User: The target is a DUF4376 domain-containing protein from Chitiniphilus, possibly just one domain of it: MADKPELDINAARFELLSRLPAWETAERAAGIDHAGRRWLTTPEALQDIRDSLLAGMVPGGVWVDAAREVIPMTLGELQTLWTACVERGAAIYQRRLELEAQIAQMDREQLASFMPSWPEEIVG

The starting design is a 63-residue minibinder: SSDLSKEERKEELKKIVEEILELMKKATKILLDNPDLVSEEEIFEFQEIGWKLKMFYDRNFRR

The two are predicted to dock like this:
């Protein structure tokens, strides 16, 4: 009697890799902590930031945070928020590449139980 | 007050989600040890549910 069929490791690896784009999209849209506040980073929120910077103005001199609070905002302050968003997006993509590398080295049991995570950073 | 109750409910939710994630790991082992119980595609579907729950957990309860 042949052994019971095991989970196909190549299929399992491909399945995890195919999920990483959706993971990346969700992480990019999850918001960002900046200047003591939480800010939305949905595609629409990022487009609004880009539009204001391109126009060289902050409409009404304010910006709305993730808690829907209206915050005074200069163009320079909006630029620093945008820079933080760009840096975070780069970190998310770099993390995706790290996850791809980890998945490539996993055995069957590791692949089946794998869930995305971020490594803990030591601050200070 | 209502803010304190909200914090207590969120902590309760966090613990419940952690328990669900642990149960999903146990279920995954059963599926791996018994490959005739469900199809390979159903194993992948179960894994996807776990991924989405982990992402929900990280977003709402991780610093």
């Amino acid at each position: 009697m042949a052994d019971k069929p095991e989970l196909d490791i190549n299929a399992a690896r491909f399945e995890l890799l195919s999920r990483l784009p959706a993971w990346e999209t969700a992480e990019r849209a999850a918001g960002i902590d900046h200047a003591g506040r939480r800010w939305l980073t949905t595609p629409e929120a990022l487009q609004d930031i880009r539009d204001s910077l391109l126009a060289g103005m902050v409409p009404g001199g304010v910006w709305v945070d993730a808690a829907r609070e209206v915050i005074p905002m200069t163009l320079g302050e909006l630029q620093t928020l945008w820079t933080a968003c760009v840096e975070r997006g780069a970190a998310i993509y770099q993390r995706r590449l790290e996850l791809e590398a980890q998945i490539a080295q996993m055995d069957r049991e590791q692949l089946a139980s794998f869930m995305p995570s971020w490594p803990e950073e030591i601050v200070g | 007050s209502s803010d304190l109750s909200k914090e207590e409910r969120k902590e309760e939710l966090k613990k419940i989600v952690e328990e669900i994630l642990e149960l999903m790991k146990k279920a995954t082992k059963i599926l791996l040890d018994n490959p005739d119980l469900v199809s390979e595609e159903e194993i992948f579907e179960f894994q996807e549910i776990g991924w989405k729950l982990k992402m929900f957990y990280d977003r709402n309860f991780r610093r």

How does it sit?

Model: Binder helix 2 makes most of the contacts. Its F44, Q47 and W51 lie along the target helix bearing R19, with Q47 and W51 also reaching the stretch from L111 to P116. Binder helix 1 touches target L7, E109, A112 and M115. All structures and binding effects here are computed estimates, untested by experiment.

User: What happens with F44->N and E48->P in helix 2?

Model: Predicted binding is reduced, and the variant has no reliable pose. Binder F44 originally covers target L7, A11, A12 and E15, while E48 rests against target R19. Asparagine offers less nonpolar surface and proline tends to disrupt helices, so either could be responsible.

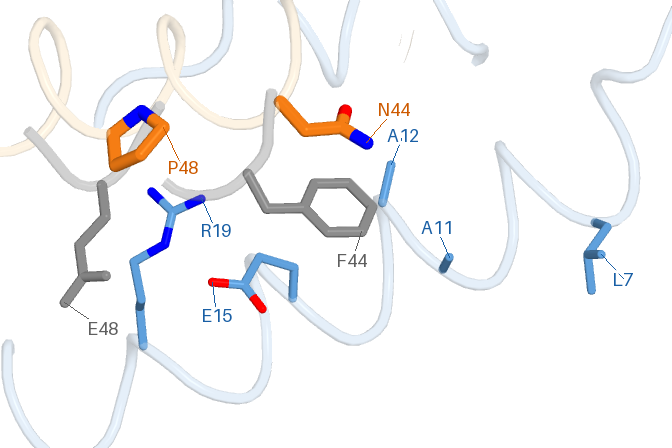
F44->N and E48->P near target L7, A11, A12, E15 and R19, with old side chains gray, new ones orange and target residues blue. Only one of the repeated predictions is pictured each time, with dashes for its possible hydrogen bonds; the text counts only contacts that most of the models share.

User: And G50->M with K54->V, further along that helix?

Model: This variant is expected to be a weaker binder, and its placement is uncertain. Binder G50 only grazes target M115, whereas K54 lies against it and hydrogen-bonds to the target's P116 backbone. Valine's side chain cannot make that bond, and methionine may crowd the site.

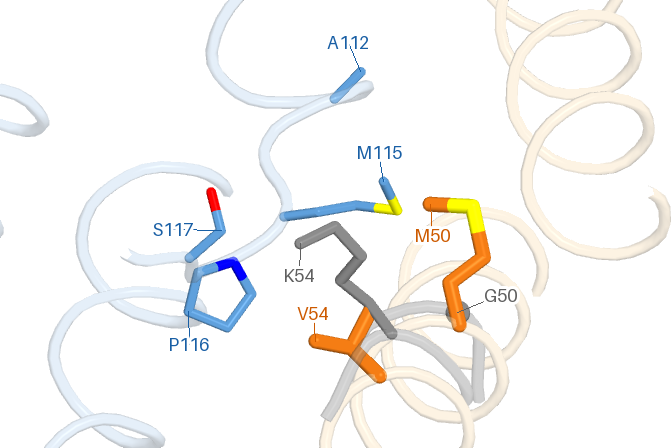
G50->M and K54->V beside target A112, M115, P116 and S117.

User: What about F44->K and R59->L?

Model: The pair is predicted to bind more weakly, with no dependable pose. Lysine puts a charge where the binder's ring covers a largely nonpolar patch, and leucine may alter R59's contact with target A30.

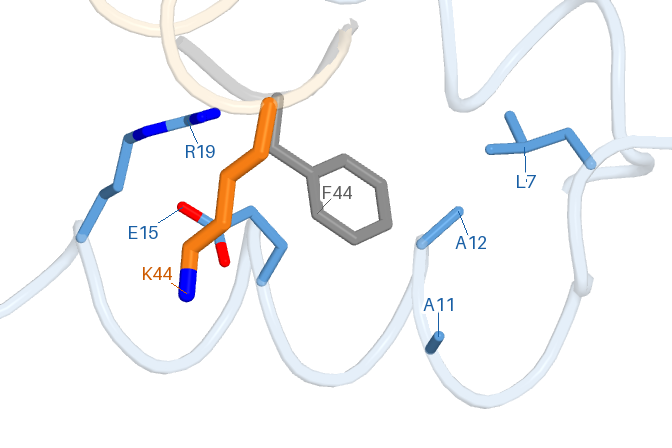
F44->K, overlaid on the earlier design's pose, near target L7, A11, A12, E15 and R19.

User: How does I43->E with R59->M fare?

Model: Predicted binding is reduced, and the arrangement is unresolved. In the starting design, binder I43 touches target L7, a greasy neighbor that probably suits glutamate poorly. Methionine also removes the charge beside target A30, so the effects cannot be separated.

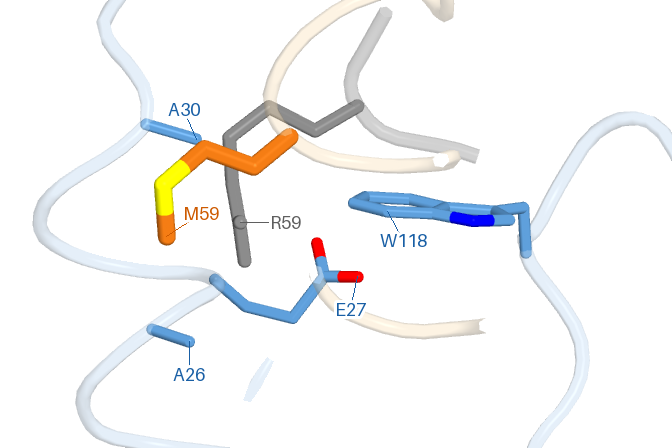
R59->M near target A26, E27, A30 and W118.

User: Suppose the mutations are F44->L and E48->F?

Model: A weaker binder is expected, without a trustworthy pose. Leucine stays nonpolar but may cover target L7, A11 and A12 less fully than the binder's ring. The bulky phenylalanine next to target R19 could also be the cause.

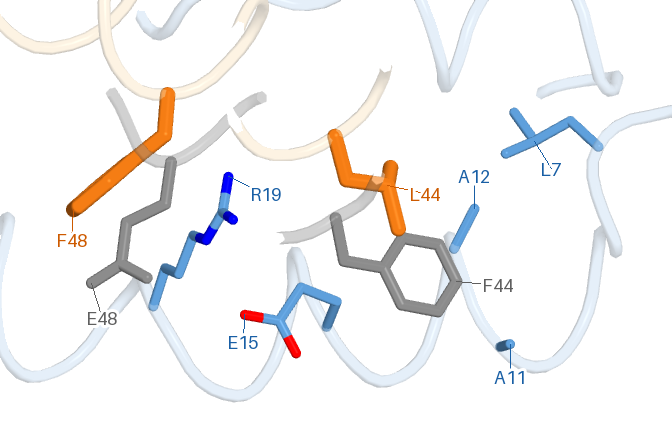
F44->L and E48->F beside target L7, A11, A12, E15 and R19.

User: What comes of K29->V in helix 1 and I43->F in helix 2?

Model: This design is predicted to bind more tightly and becomes the current lead. Binder F43 keeps isoleucine's contact with target L7 and adds A112, suggesting that a larger nonpolar group bridges the two. Position 29 has no steady contact before or after, though its contribution cannot be excluded. Binder R62 gains a salt bridge to target E27, while binder Q47 and E48 lose packing against L16 and R19, respectively.

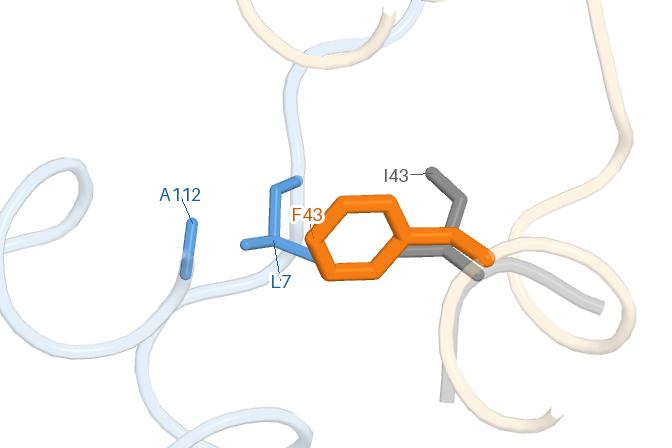
I43->F with target L7 and A112.

User: From that lead, what about P35->H in the connecting loop and F43->I?

Model: Predicted binding is reduced. Binder H35 keeps proline's contacts with target P5 and E6, adding L7 and a backbone hydrogen bond to P5. However, I43 has no steady contact where the ring touched L7 and A112, and binder Q47 loses its hydrogen bond to target R19. Those losses may outweigh the gains.

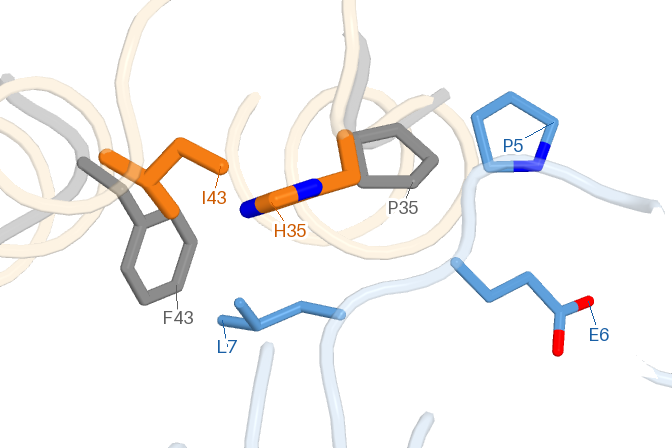
P35->H and F43->I near target P5, E6 and L7, with the old binder overlaid on the new pose.

User: And Q47->E with W51->Y, in the middle of helix 2?

Model: The variant is predicted to bind much more weakly, and no convincing pose emerges. In the current lead, Q47 hydrogen-bonds to target R19 and the backbones of L111 and A112. Binder W51 nestles among target L16, R19, L20, F114, M115 and P116, bonding to the F114 backbone. Glutamate lacks glutamine's hydrogen-bond donor, and tyrosine probably cannot match tryptophan's fit.

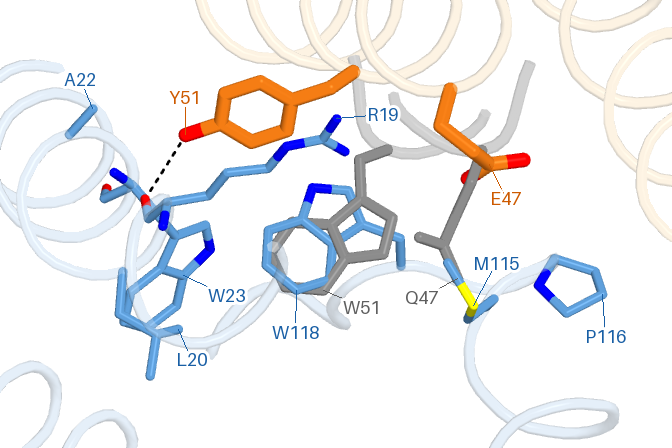
Q47->E and W51->Y near target R19, L20, A22, W23, M115, P116 and W118.

User: What if Q47->E comes with R63->I, at the binder's tip?

Model: Here too a far weaker binder is expected, with its position unresolved. Binder R63 only brushes target D33, so suspicion falls on the shared glutamate, although it is never changed alone. Any attraction to target R19 may not make up for placing a negative charge near backbone carbonyls.

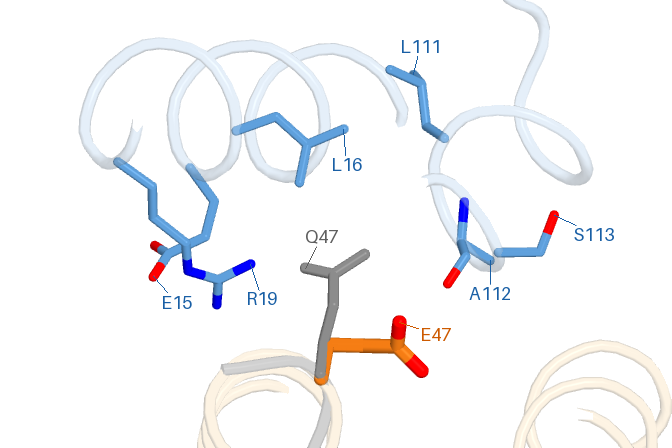
Q47->E, overlaid on the earlier design's pose, near target E15, L16, R19, L111, A112 and S113.

User: How about E48->Q and K54->F?

Model: Predicted binding is sharply reduced, with no reliable placement. Binder E48 hardly meets target R19 in the current lead, but K54 touches M115, bonds to the P116 backbone and forms a salt bridge with E121. Phenylalanine can make neither polar interaction, a plausible cause of the drop.

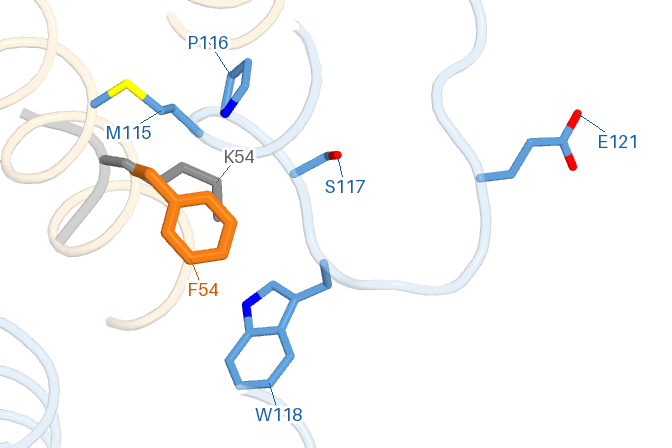
K54->F beside target M115, P116, S117, W118 and E121.

User: What do T28->L and L32->A do in helix 1?

Model: Predicted binding is improved, and both mutations are carried forward. Binder L28 touches target A112 and S113 just as threonine does, while A32 keeps L7 but gives up E109 and A112. Binder K25 gains contacts with target S113 and M115, and E40 loses its hold on L7 and D8. Redistributing bulk may seat the helix better, but the contacts give no clear explanation.

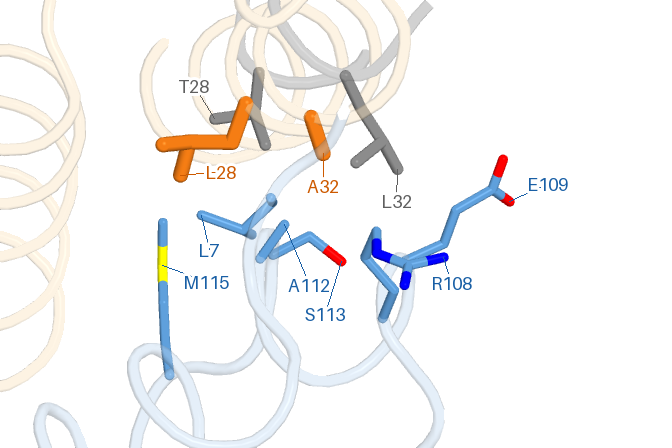
T28->L and L32->A with target L7, R108, E109, A112, S113 and M115.

User: From there, what about L28->D and F44->R?

Model: The result is expected to be a weaker binder. Binder D28 keeps target S113 but loses A112. Binder R44 forms a salt bridge with target E15, yet gives up the ring's contacts with A11 and A12 and the backbone bond to R19. The new charge pairing apparently fails to offset the lost packing.

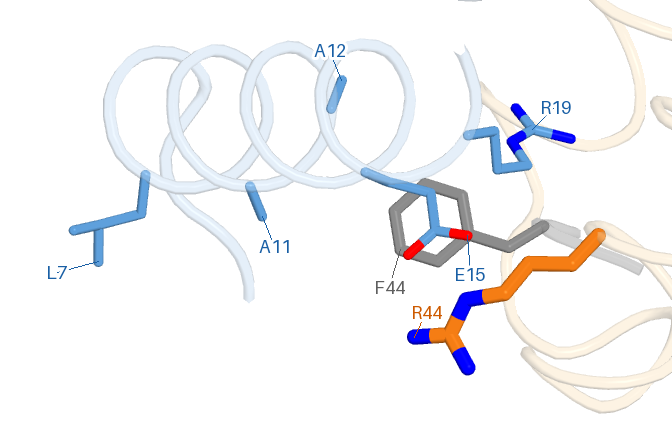
F44->R near target L7, A11, A12, E15 and R19.

User: And M24->E with D33->T, both in helix 1?

Model: This pair is predicted to bind more weakly. Binder E24 presses against target M115, which methionine only skims, and T33 touches target E109 without aspartate's like-charge repulsion. These contacts do not explain the decline, though a charge against nonpolar M115 may be costly.

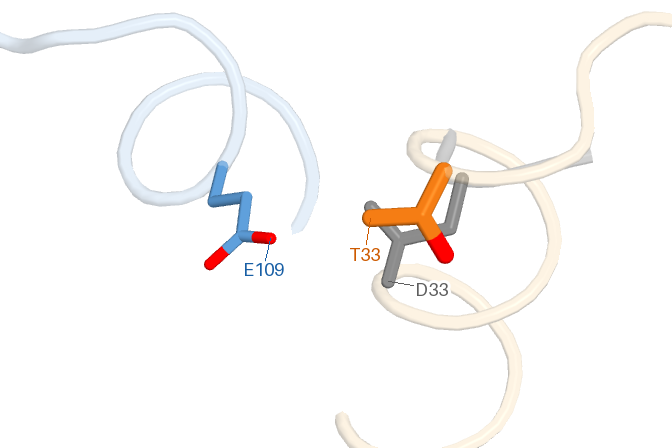
D33->T beside target E109.

User: What follows from E40->D and G50->Q in helix 2?

Model: Predicted binding is greatly reduced. Binder D40 gains a salt bridge with target K4, whereas glutamate only brushes L7, D8 and A11. Binder Q50 leans on target M115, which glycine scarcely reaches. Meanwhile, binder K25 loses M115, and L28 loses A112 and S113. The added bulk or the pull toward K4 may displace helix 1.

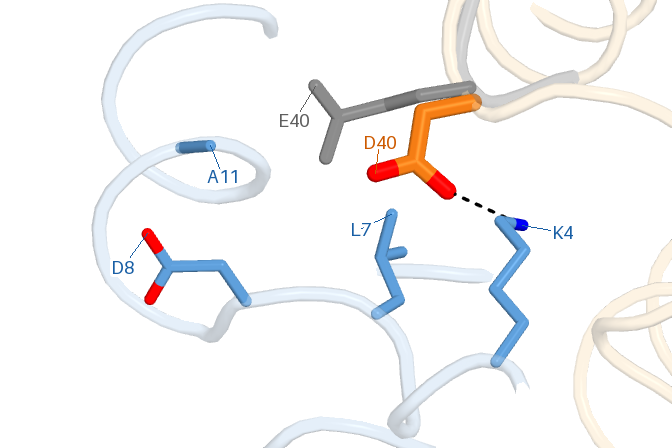
E40->D near target K4, L7, D8 and A11.

User: What about L13->V in helix 1 and P35->G in the loop?

Model: This variant is expected to be a stronger binder and becomes the current lead. Binder position 13 has no steady target contact either way. Binder G35 trades proline's packing on target P5 and E6 for a backbone hydrogen bond to P5, plausibly because glycine has the amide hydrogen that proline lacks. Histidine makes that bond too, in a step with reduced predicted binding, so the bond alone guarantees nothing. Binder D33 also gains a salt bridge to target R108, while L28 loses A112.

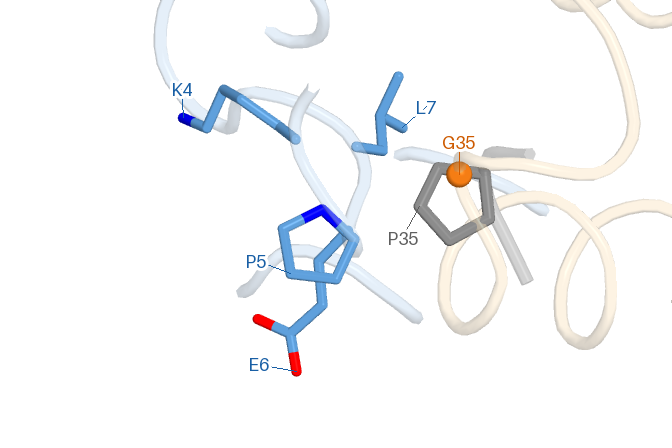
P35->G with target K4, P5, E6 and L7.

User: And F43->R with D58->E in helix 2?

Model: It is predicted to bind more weakly. Binder R43 hydrogen-bonds to the target's A112 backbone but loses the ring's packing on L7 and A112. Binder E58 touches target S117 and W118 and bonds to the W118 backbone, whereas aspartate barely reaches that loop. Binder L21 also loses target M115. The lost nonpolar contacts probably matter more than the added polar ones.

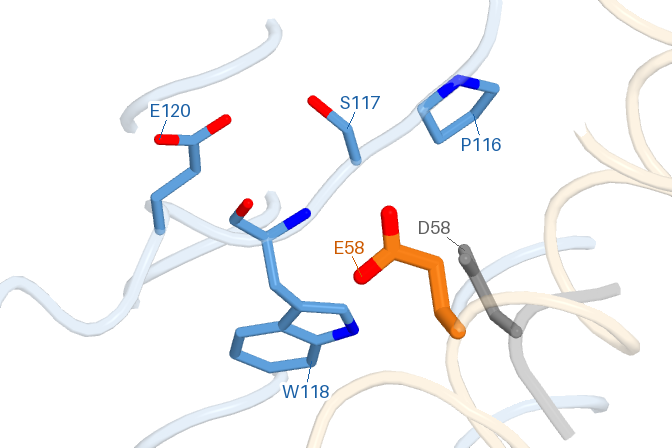
D58->E near target P116, S117, W118 and E120.

User: Which design is best overall?

Model: The one carrying L13->V, T28->L, K29->V, L32->A, P35->G and I43->F. It is predicted to bind much more tightly than the start, with a confidently modeled interface.

Its sequence is: SSDLSKEERKEEVKKIVEEILELMKKALVILADNGDLVSEEEFFEFQEIGWKLKMFYDRNFRR

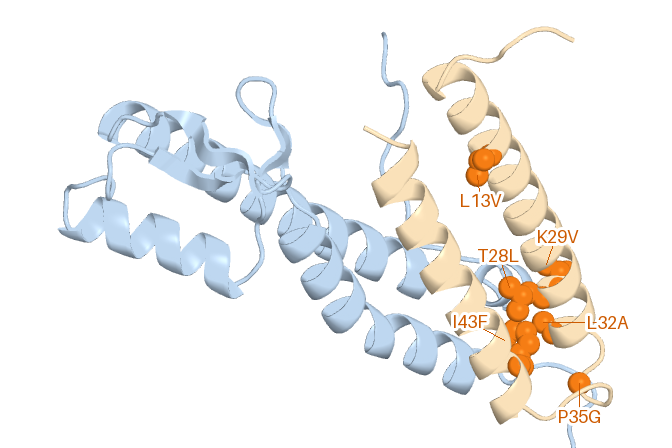
The final complex, with the target pale blue, the binder pale orange and side chains that differ from the start as orange spheres.

User: So what does this target want from a binder?

Model: The predictions favor an interface built on binder helix 2. They favor phenylalanine at 43 against target L7 and A112, and at 44 over L7, A11, A12 and E15. Binder Q47 supplies a neutral amide for target R19 and the L111 and A112 backbones, W51 a broad ring between L16, L20 and the F114 to P116 loop, and K54 a long donor for the P116 backbone. Around that core, the favored binder has leucine at 28, small residues at 32 and 35 beside the target's L7 and P5 backbones, and aspartate at 33 near target R108.

The predictions argue against charges at binder 28, 43, 44 and 47, nonpolar replacements for K54, and larger residues at G50, even when new salt bridges or hydrogen bonds appear. Every step changes two residues, so these preferences are inferred from pairs.